# Fitting a minibinder to an AMP-binding protein from Streptomyces durhamensis

The site posed a problem of mixed chemistry: nonpolar helical faces lay beside exposed strand backbone and scattered charges. A binder had to cover the greasy surface while leaving polar groups a partner or access to water. Structures and effects on binding were all computed, not measured.

Target sequence: MFGGERVTFGELEERANRLARHLRGLGVDAGAVVGVCLDRGPGVLVAMLAAWKTGAAYVPVDPGLPGERRAYMLTDAGVTVLITESGVDAAEFGGRRVLLDADAEAIAGESAE

Starting binder, 63 residues: MRRRRFRIALPILRYAASQYGDVEFSDDEFERLVEDVMRRDDDGRPLSESAVEKQVRLFEKYR

Predicted structure:
């Protein structure tokens, strides 16, 4: 049993659809690899589904790993967009970042369909 | 009906949900999430077979 935050099936789908459209606006599509560096919680599943909805694969990266290790994994996997949050130090990743908390308004502006 | 992408993607999603997602969905709900990812309005498949194969390789490589 993890942290206690719960998300309904409908909320998860809505969030994944909005995030997928946001990712497409950044150029993510089939053939891309999206990095996911988030603490445990429903946001990880939202990010996975969003990547798949664009046709991309995803690579989960443990935020507890050293930054140099995380950067290596992201580079080696060919990640072009990293989904993360403000509390995670991702400064070592030089590609585009999507922060689920800081970018929430931009994401919420997308269609949930 | 061929459901190879479904049979590969479903266990990956269930594993991620158990390890990271902190959700309590039924088997039917996980199946619907995967079906949504595989479906397109125009008979397309948003997650291609090659994308599913790539996902498996990445999963195995990085855990």
């Amino acid at each position: 049993m993890f942290g206690g935050e719960r998300v309904t099936f409908g909320e998860l789908e809505e969030r994944a659809n909005r995030l997928a459209r946001h990712l497409r606006g950044l150029g993510v599509d089939a053939g891309a690899v999206v990095g996911v560096c988030l603490d445990r919680g429903p946001g990880v599943l939202v990010a996975m589904l969003a990547a798949w909805k664009t046709g991309a694969a995803y690579v989960p990266v443990d935020p507890g790993l050293p930054g140099e290790r995380r950067a290596y994994m992201l580079t080696d996997a060919g990640v072009t967009v990293l989904i993360t949050e403000s509390g995670v130090d991702a400064a070592e990743f030089g590609g585009r970042r999507v922060l689920l908390d800081a970018d929430a308004e931009a994401i919420a502006g997308e269609s949930a369909e | 009906m061929r459901r190879r992408r479904f049979r590969i993607a479903l266990p990956i999603l269930r594993y991620a949900a158990s390890q990271y997602g902190d959700v309590e969905f039924s088997d039917d709900e996980f199946e619907r999430l995967v079906e949504d990812v595989m479906r397109r309005d125009d008979d397309g498949r948003p997650l291609s077979e090659s994308a599913v194969e790539k996902q498996v390789r990445l999963f195995e490589k990085y855990r």

In the starting model, binder helix 1 lay along target Leu45, Met48 and Trp52. The following loop and helix 2 covered target Phe9 and Leu12, while helix 3 crossed the target's strands and reached its Asp76. Each step applied one or two swaps to the current lead, initially this design.

## The first loop and helix 3

Step 1 changed Asp22 to Tyr and Gln55 to Tyr, which together were predicted to impair binding severely. Asp22, in the first loop, had rested on target Gly41. Gln55, in helix 3, had hydrogen bonded to target Trp52 and the backbone of target Tyr58, an arrangement a bulky ring might not reproduce. The variant had no reliable bound structure, and neither swap could be blamed alone. Both were dropped.

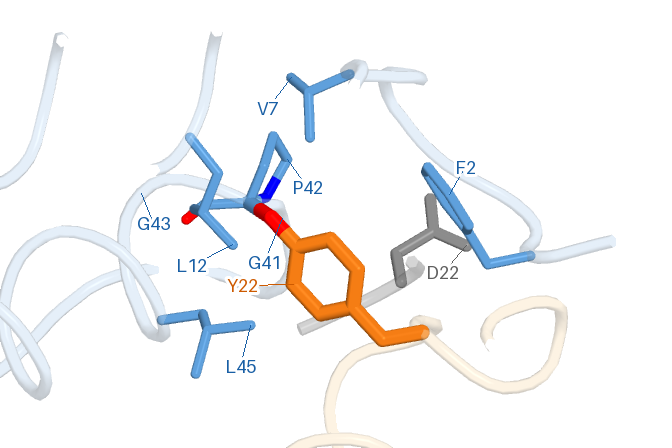
Asp22 to Tyr near target Gly41, Pro42 and Leu45, with the old side chain gray, the new one orange and target residues blue. Each close-up shows one of several predicted models, with close polar atoms joined by dashes; the description keeps to bonds found in a majority of the models.

In step 2, Val23 to Ile left predicted affinity about the same. Both branched side chains lay against target Pro42 and Leu45, so the extra carbon apparently added little. The current lead kept Val23.

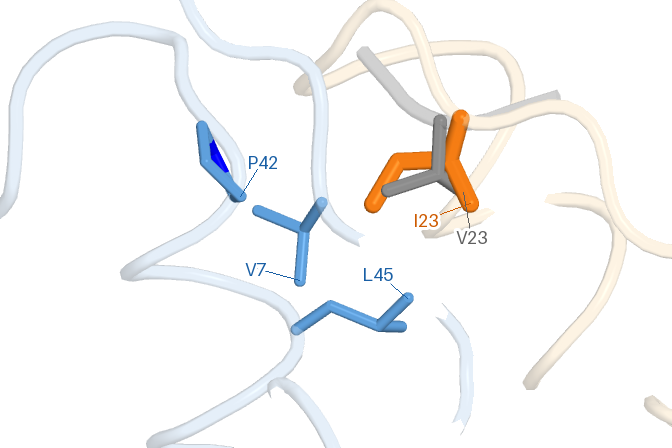
Val23 to Ile beside target Val7, Pro42 and Leu45.

## Around target Trp52 and Gly55

Step 3 paired Val37 to Ala with Lys54 to Leu, and the computed call was favorable. In helix 2, Ala37 still met target Trp52 but no longer reached target Lys53. In helix 3, Leu54 gave up lysine's hydrogen bond to the backbone of target Gly31 and stayed against target Val33 and Ala57. An uncharged side chain may have suited that nonpolar patch, though neither swap was tested alone. This variant became the current lead.

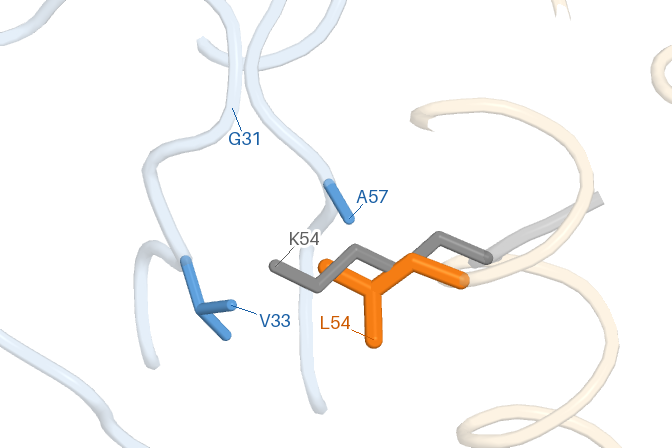
Lys54 to Leu among target Gly31, Val33 and Ala57.

With Pro46 to Ser in step 4, the binder gained predicted affinity. Pro46, in the second loop, had made no steady contact, and serine only grazed target Trp52, Lys53 and Gly55. Its neighbors changed more: binder Leu47 formed a backbone hydrogen bond with target Trp52, and binder Arg45 settled against target Thr54, though also near the like-charged target Arg24. Removing proline's ring may have freed the loop to fit more closely. Ser46 joined the current lead.

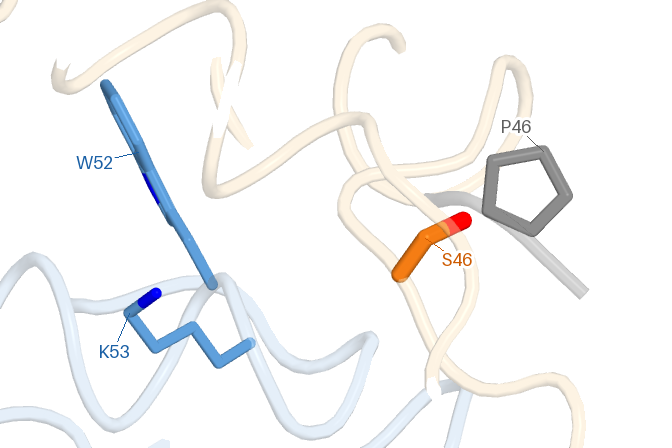
Pro46 to Ser beside target Trp52 and Lys53.

Step 5 introduced Ala37 to Asp and Ala51 to Lys, which on this prediction would make binding far weaker. The alanines had sat against target Trp52 and Gly55, respectively, and the variant could not be placed with confidence. Larger, charged side chains plausibly lacked room or water there, but their effects were not separated. Both alanines stayed.

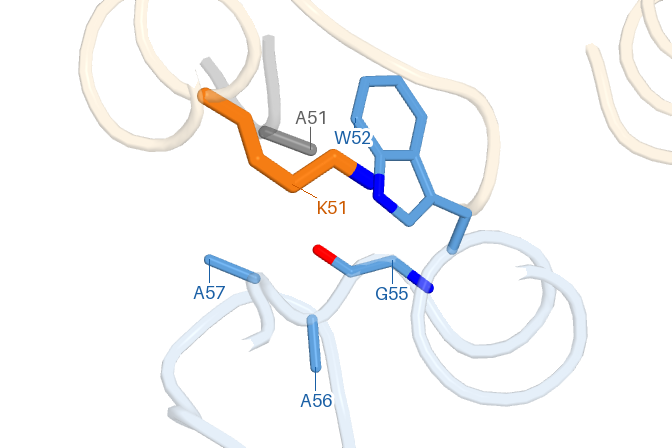
Ala51 to Lys near target Trp52, Gly55, Ala56 and Ala57.

## Along helices 1 and 3

In step 6, Tyr20 to Phe with Phe25 to Leu probably impaired recognition greatly, per the model. At the end of helix 1, Phe20 still touched target Val44 and met target Arg40 and Gly41, but the backbone hydrogen bond to Gly41 was gone. Leu25 retained target Phe9 and Leu12 while losing target Thr8. Either a shifted backbone or thinner packing could have contributed. The pair was discarded.

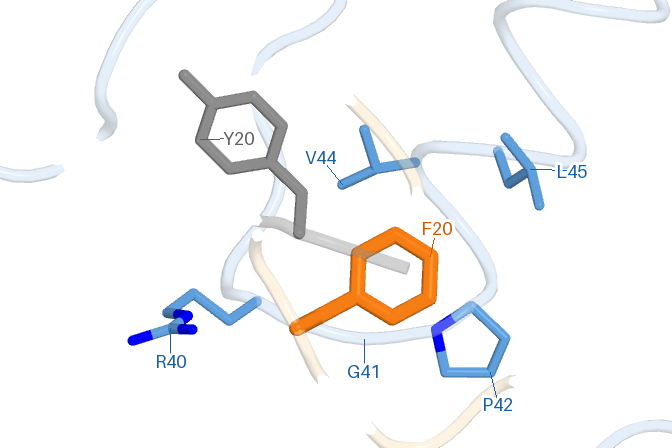
Tyr20 to Phe near target Arg40, Gly41 and Val44, with the old binder laid onto the new pose.

Step 7 changed Ala16 to Asp and was predicted to weaken binding drastically. The alanine's methyl group had pressed against target Met48 from helix 1, and no trustworthy complex emerged with aspartate. Burying a carboxylate against methionine would likely cost hydration without supplying a partner. Ala16 remained.

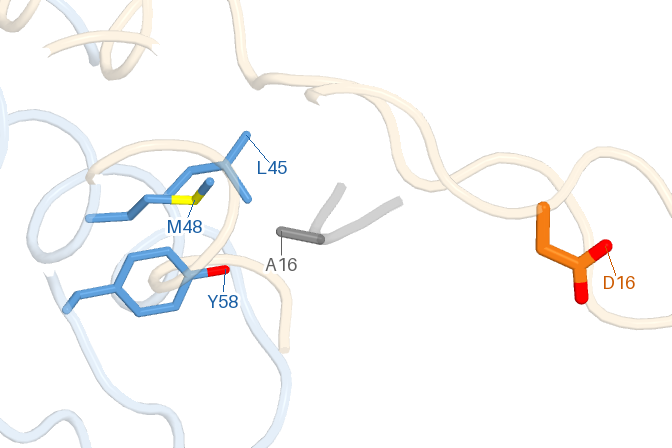
Ala16 to Asp near target Leu45, Met48 and Tyr58, with the variant laid onto the earlier design's pose.

Tyr62 to Ala, in step 8, badly compromised predicted affinity. At the end of helix 3, tyrosine had packed against target Val59, Met73 and Ala77 and hydrogen bonded to target Asp76 and the Ala77 backbone. Alanine could offer neither the ring nor the hydroxyl, which probably explained why the binding mode became uncertain. Tyr62 was retained.

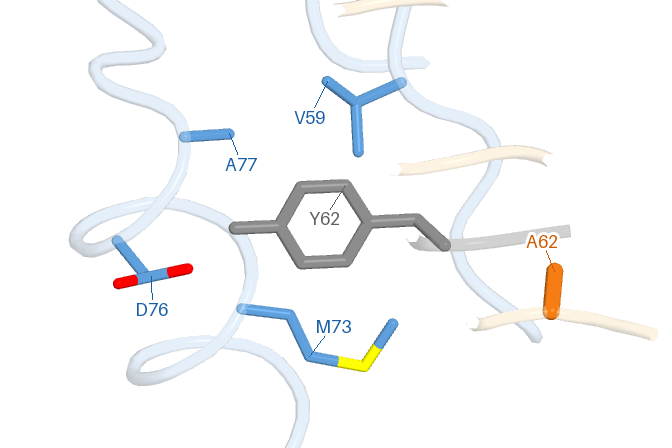
Tyr62 to Ala facing target Val59, Met73, Asp76 and Ala77.

Step 9 evaluated Gln55 to Glu, and the computed call was strongly unfavorable. Glutamate still hydrogen bonded to target Trp52 and the Tyr58 backbone, but lost glutamine's packing against those residues and target Ala57. Binder Leu47 also let go of target Trp52. The shapes were nearly identical, suggesting that this sheltered spot preferred a neutral amide to a charge. Gln55 stayed.

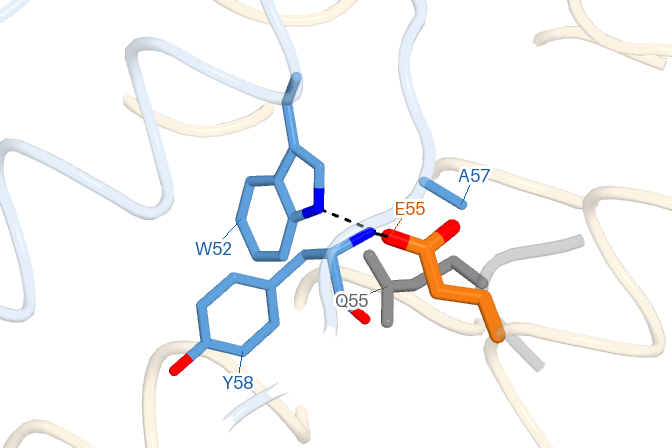
Gln55 to Glu among target Trp52, Ala57 and Tyr58.

## The two loops and their flanking helices

The step 10 variant, carrying Glu29 to Trp and Leu47 to Lys, lost much of its predicted affinity. Glu29 had leaned on target Phe9 from helix 2, while Leu47 had met target Trp52 through both packing and a backbone hydrogen bond. With no dependable structure, crowding at one site could not be distinguished from added charge at the other. Neither swap was kept.

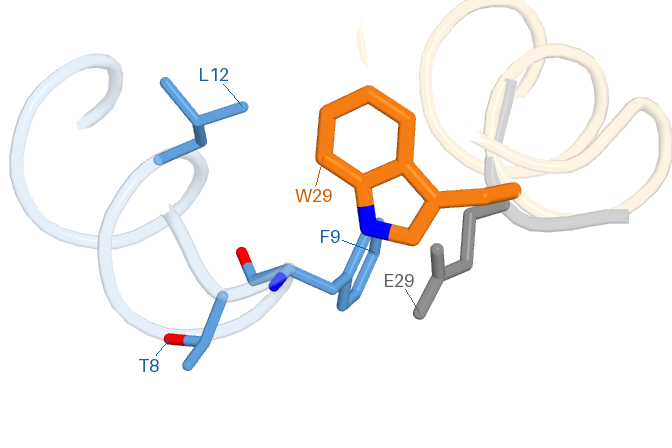
Glu29 to Trp near target Thr8, Phe9 and Leu12.

Step 11 combined Val23 to Ala with Ala37 to Val, which on this prediction would make binding much weaker. Ala23 left target Pro42 and Leu45 for target Phe2, and binder Phe25 slid off target Thr8 and Phe9. Val37 touched target Trp52, as alanine had. Since earlier leads had accommodated Val37, loss of bulk in the first loop seemed the likelier cause, though it was not isolated. The current lead stood.

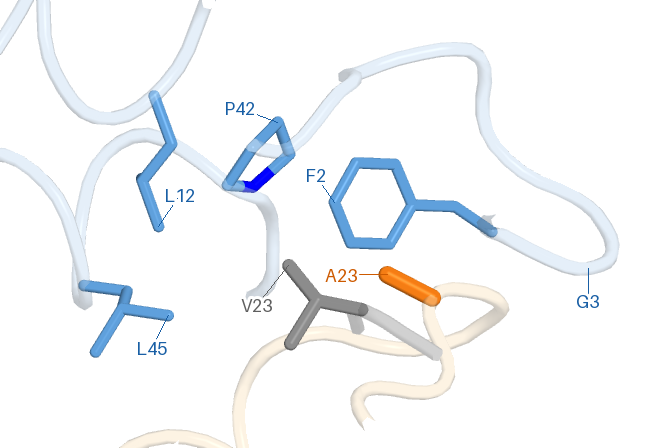
Val23 to Ala near target Phe2, Pro42 and Leu45.

In step 12, Leu58 to Ile probably left recognition intact, per the model. Both isomers reached from helix 3 to target Val33 and Val59, suggesting that nonpolar volume mattered more than branching. With no clear gain, Leu58 stayed.

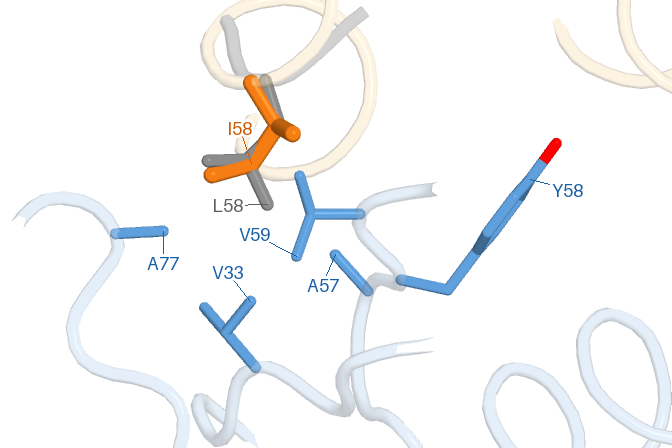
Leu58 to Ile against target Val33, Ala57 and Val59.

## The face of helix 2

Step 13 changed Leu33 to Tyr and was predicted to impair binding heavily. Leucine had occupied a hydrophobic patch formed by target Phe9, Leu12 and Leu49. The tyrosine variant yielded no convincing complex, leaving open whether the ring or its hydroxyl was responsible. It was set aside.

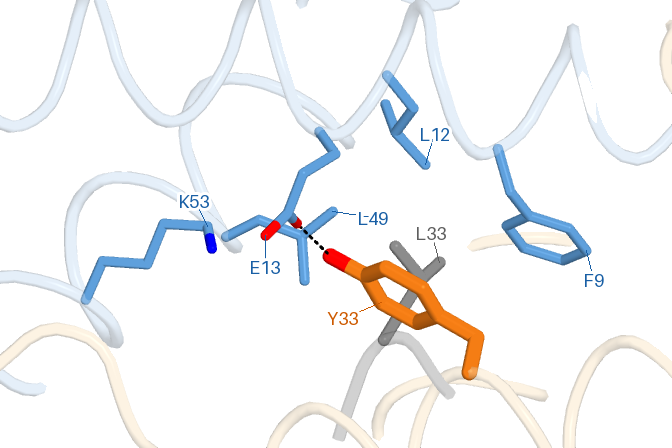
Leu33 to Tyr among target Phe9, Leu12, Glu13 and Leu49.

Leu33 to Phe, in step 14, boosted predicted affinity. Phenylalanine met the same target residues as leucine and perhaps filled the space between them more completely. Nearby, binder Phe25 took over the contact with target Leu45 from binder Val23. Because a ring fitted, tyrosine's difficulty had probably been its hydroxyl, through added length or unsatisfied polarity. Phe33 entered the current lead.

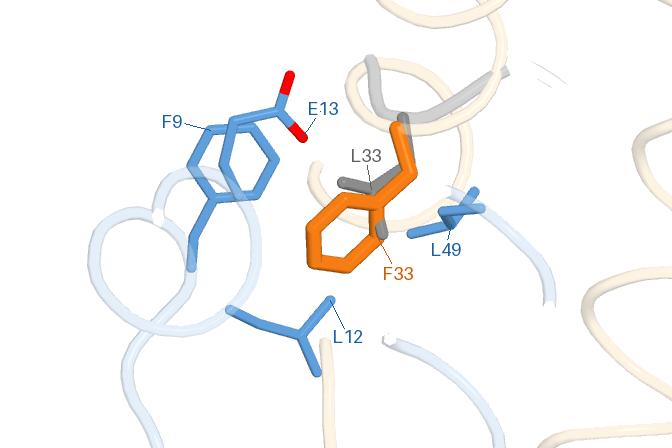
Leu33 to Phe among target Phe9, Leu12, Glu13 and Leu49.

Step 15 evaluated Glu29 to Gln, and the computed call was neutral. Both side chains rested on target Phe9, so charge appeared to matter little here. Glu29 was left in place.

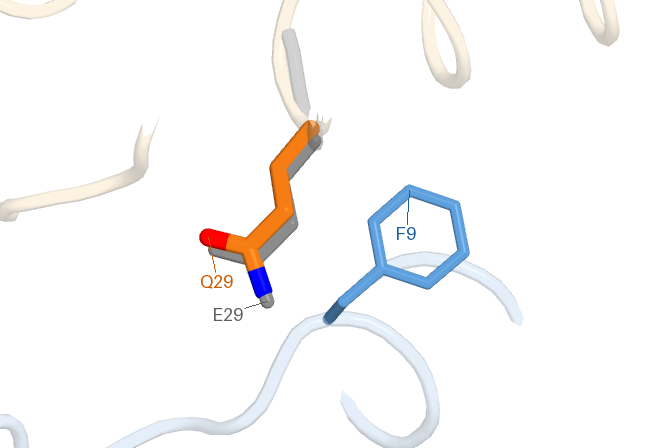
Glu29 to Gln beside target Phe9.

With Asp36 to Arg and Ala51 to Thr in step 16, the binder lost predicted affinity by a wide margin. Arg36 replaced a like-charge encounter with a salt bridge to target Glu13. Thr51 hydrogen bonded to the backbone of target Gly55 and touched target Ala56 and Ala57. Elsewhere, however, binder Ala17, Val23 and Phe25 lost contact with target Leu45, Pro42 and Thr8, respectively. The local gains may have come at the cost of overall fit, though neither swap could be singled out. Both were dropped.

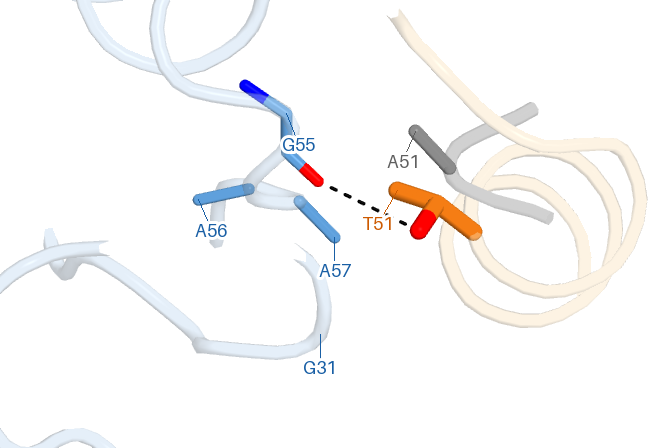
Ala51 to Thr near target Gly55, Ala56 and Ala57.

## The assembled interface

The best design came from step 14 and carried Val37 to Ala, Pro46 to Ser, Lys54 to Leu and Leu33 to Phe. It was predicted to bind far better than the start, with a confidently modelled interface.

Final binder: MRRRRFRIALPILRYAASQYGDVEFSDDEFERFVEDAMRRDDDGRSLSESAVELQVRLFEKYR

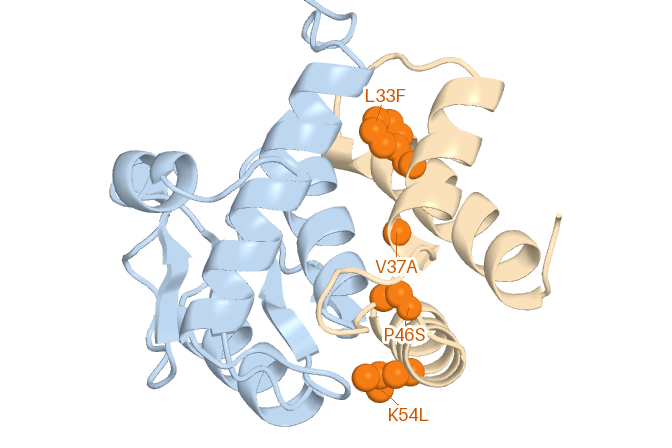
The whole final complex, with the target pale blue, the binder pale orange and side chains that differ from the start as orange spheres.

## What this target wants

The predictions favored a closely fitted nonpolar core: binder Phe33 against target Phe9, Leu12 and Leu49, small Ala16 against target Met48, and Leu or Ile at binder position 58 over target Val33 and Val59. Val or Ile served at binder position 23. The main polar anchors were the binder's neutral Gln55, facing target Trp52 and Tyr58, and its Tyr62, reaching target Asp76. Serine was preferred to proline at binder position 46.

Evidence from paired swaps was less direct, but supported binder Ala37 with Leu54, and keeping Tyr20, Phe25, Leu47 and Ala51. The predictions argued against negative charge at binder positions 16 and 55, a ring hydroxyl at 33 and truncation at 62. They also gave no reason to pursue new salt bridges or hydrogen bonds at the expense of existing packing.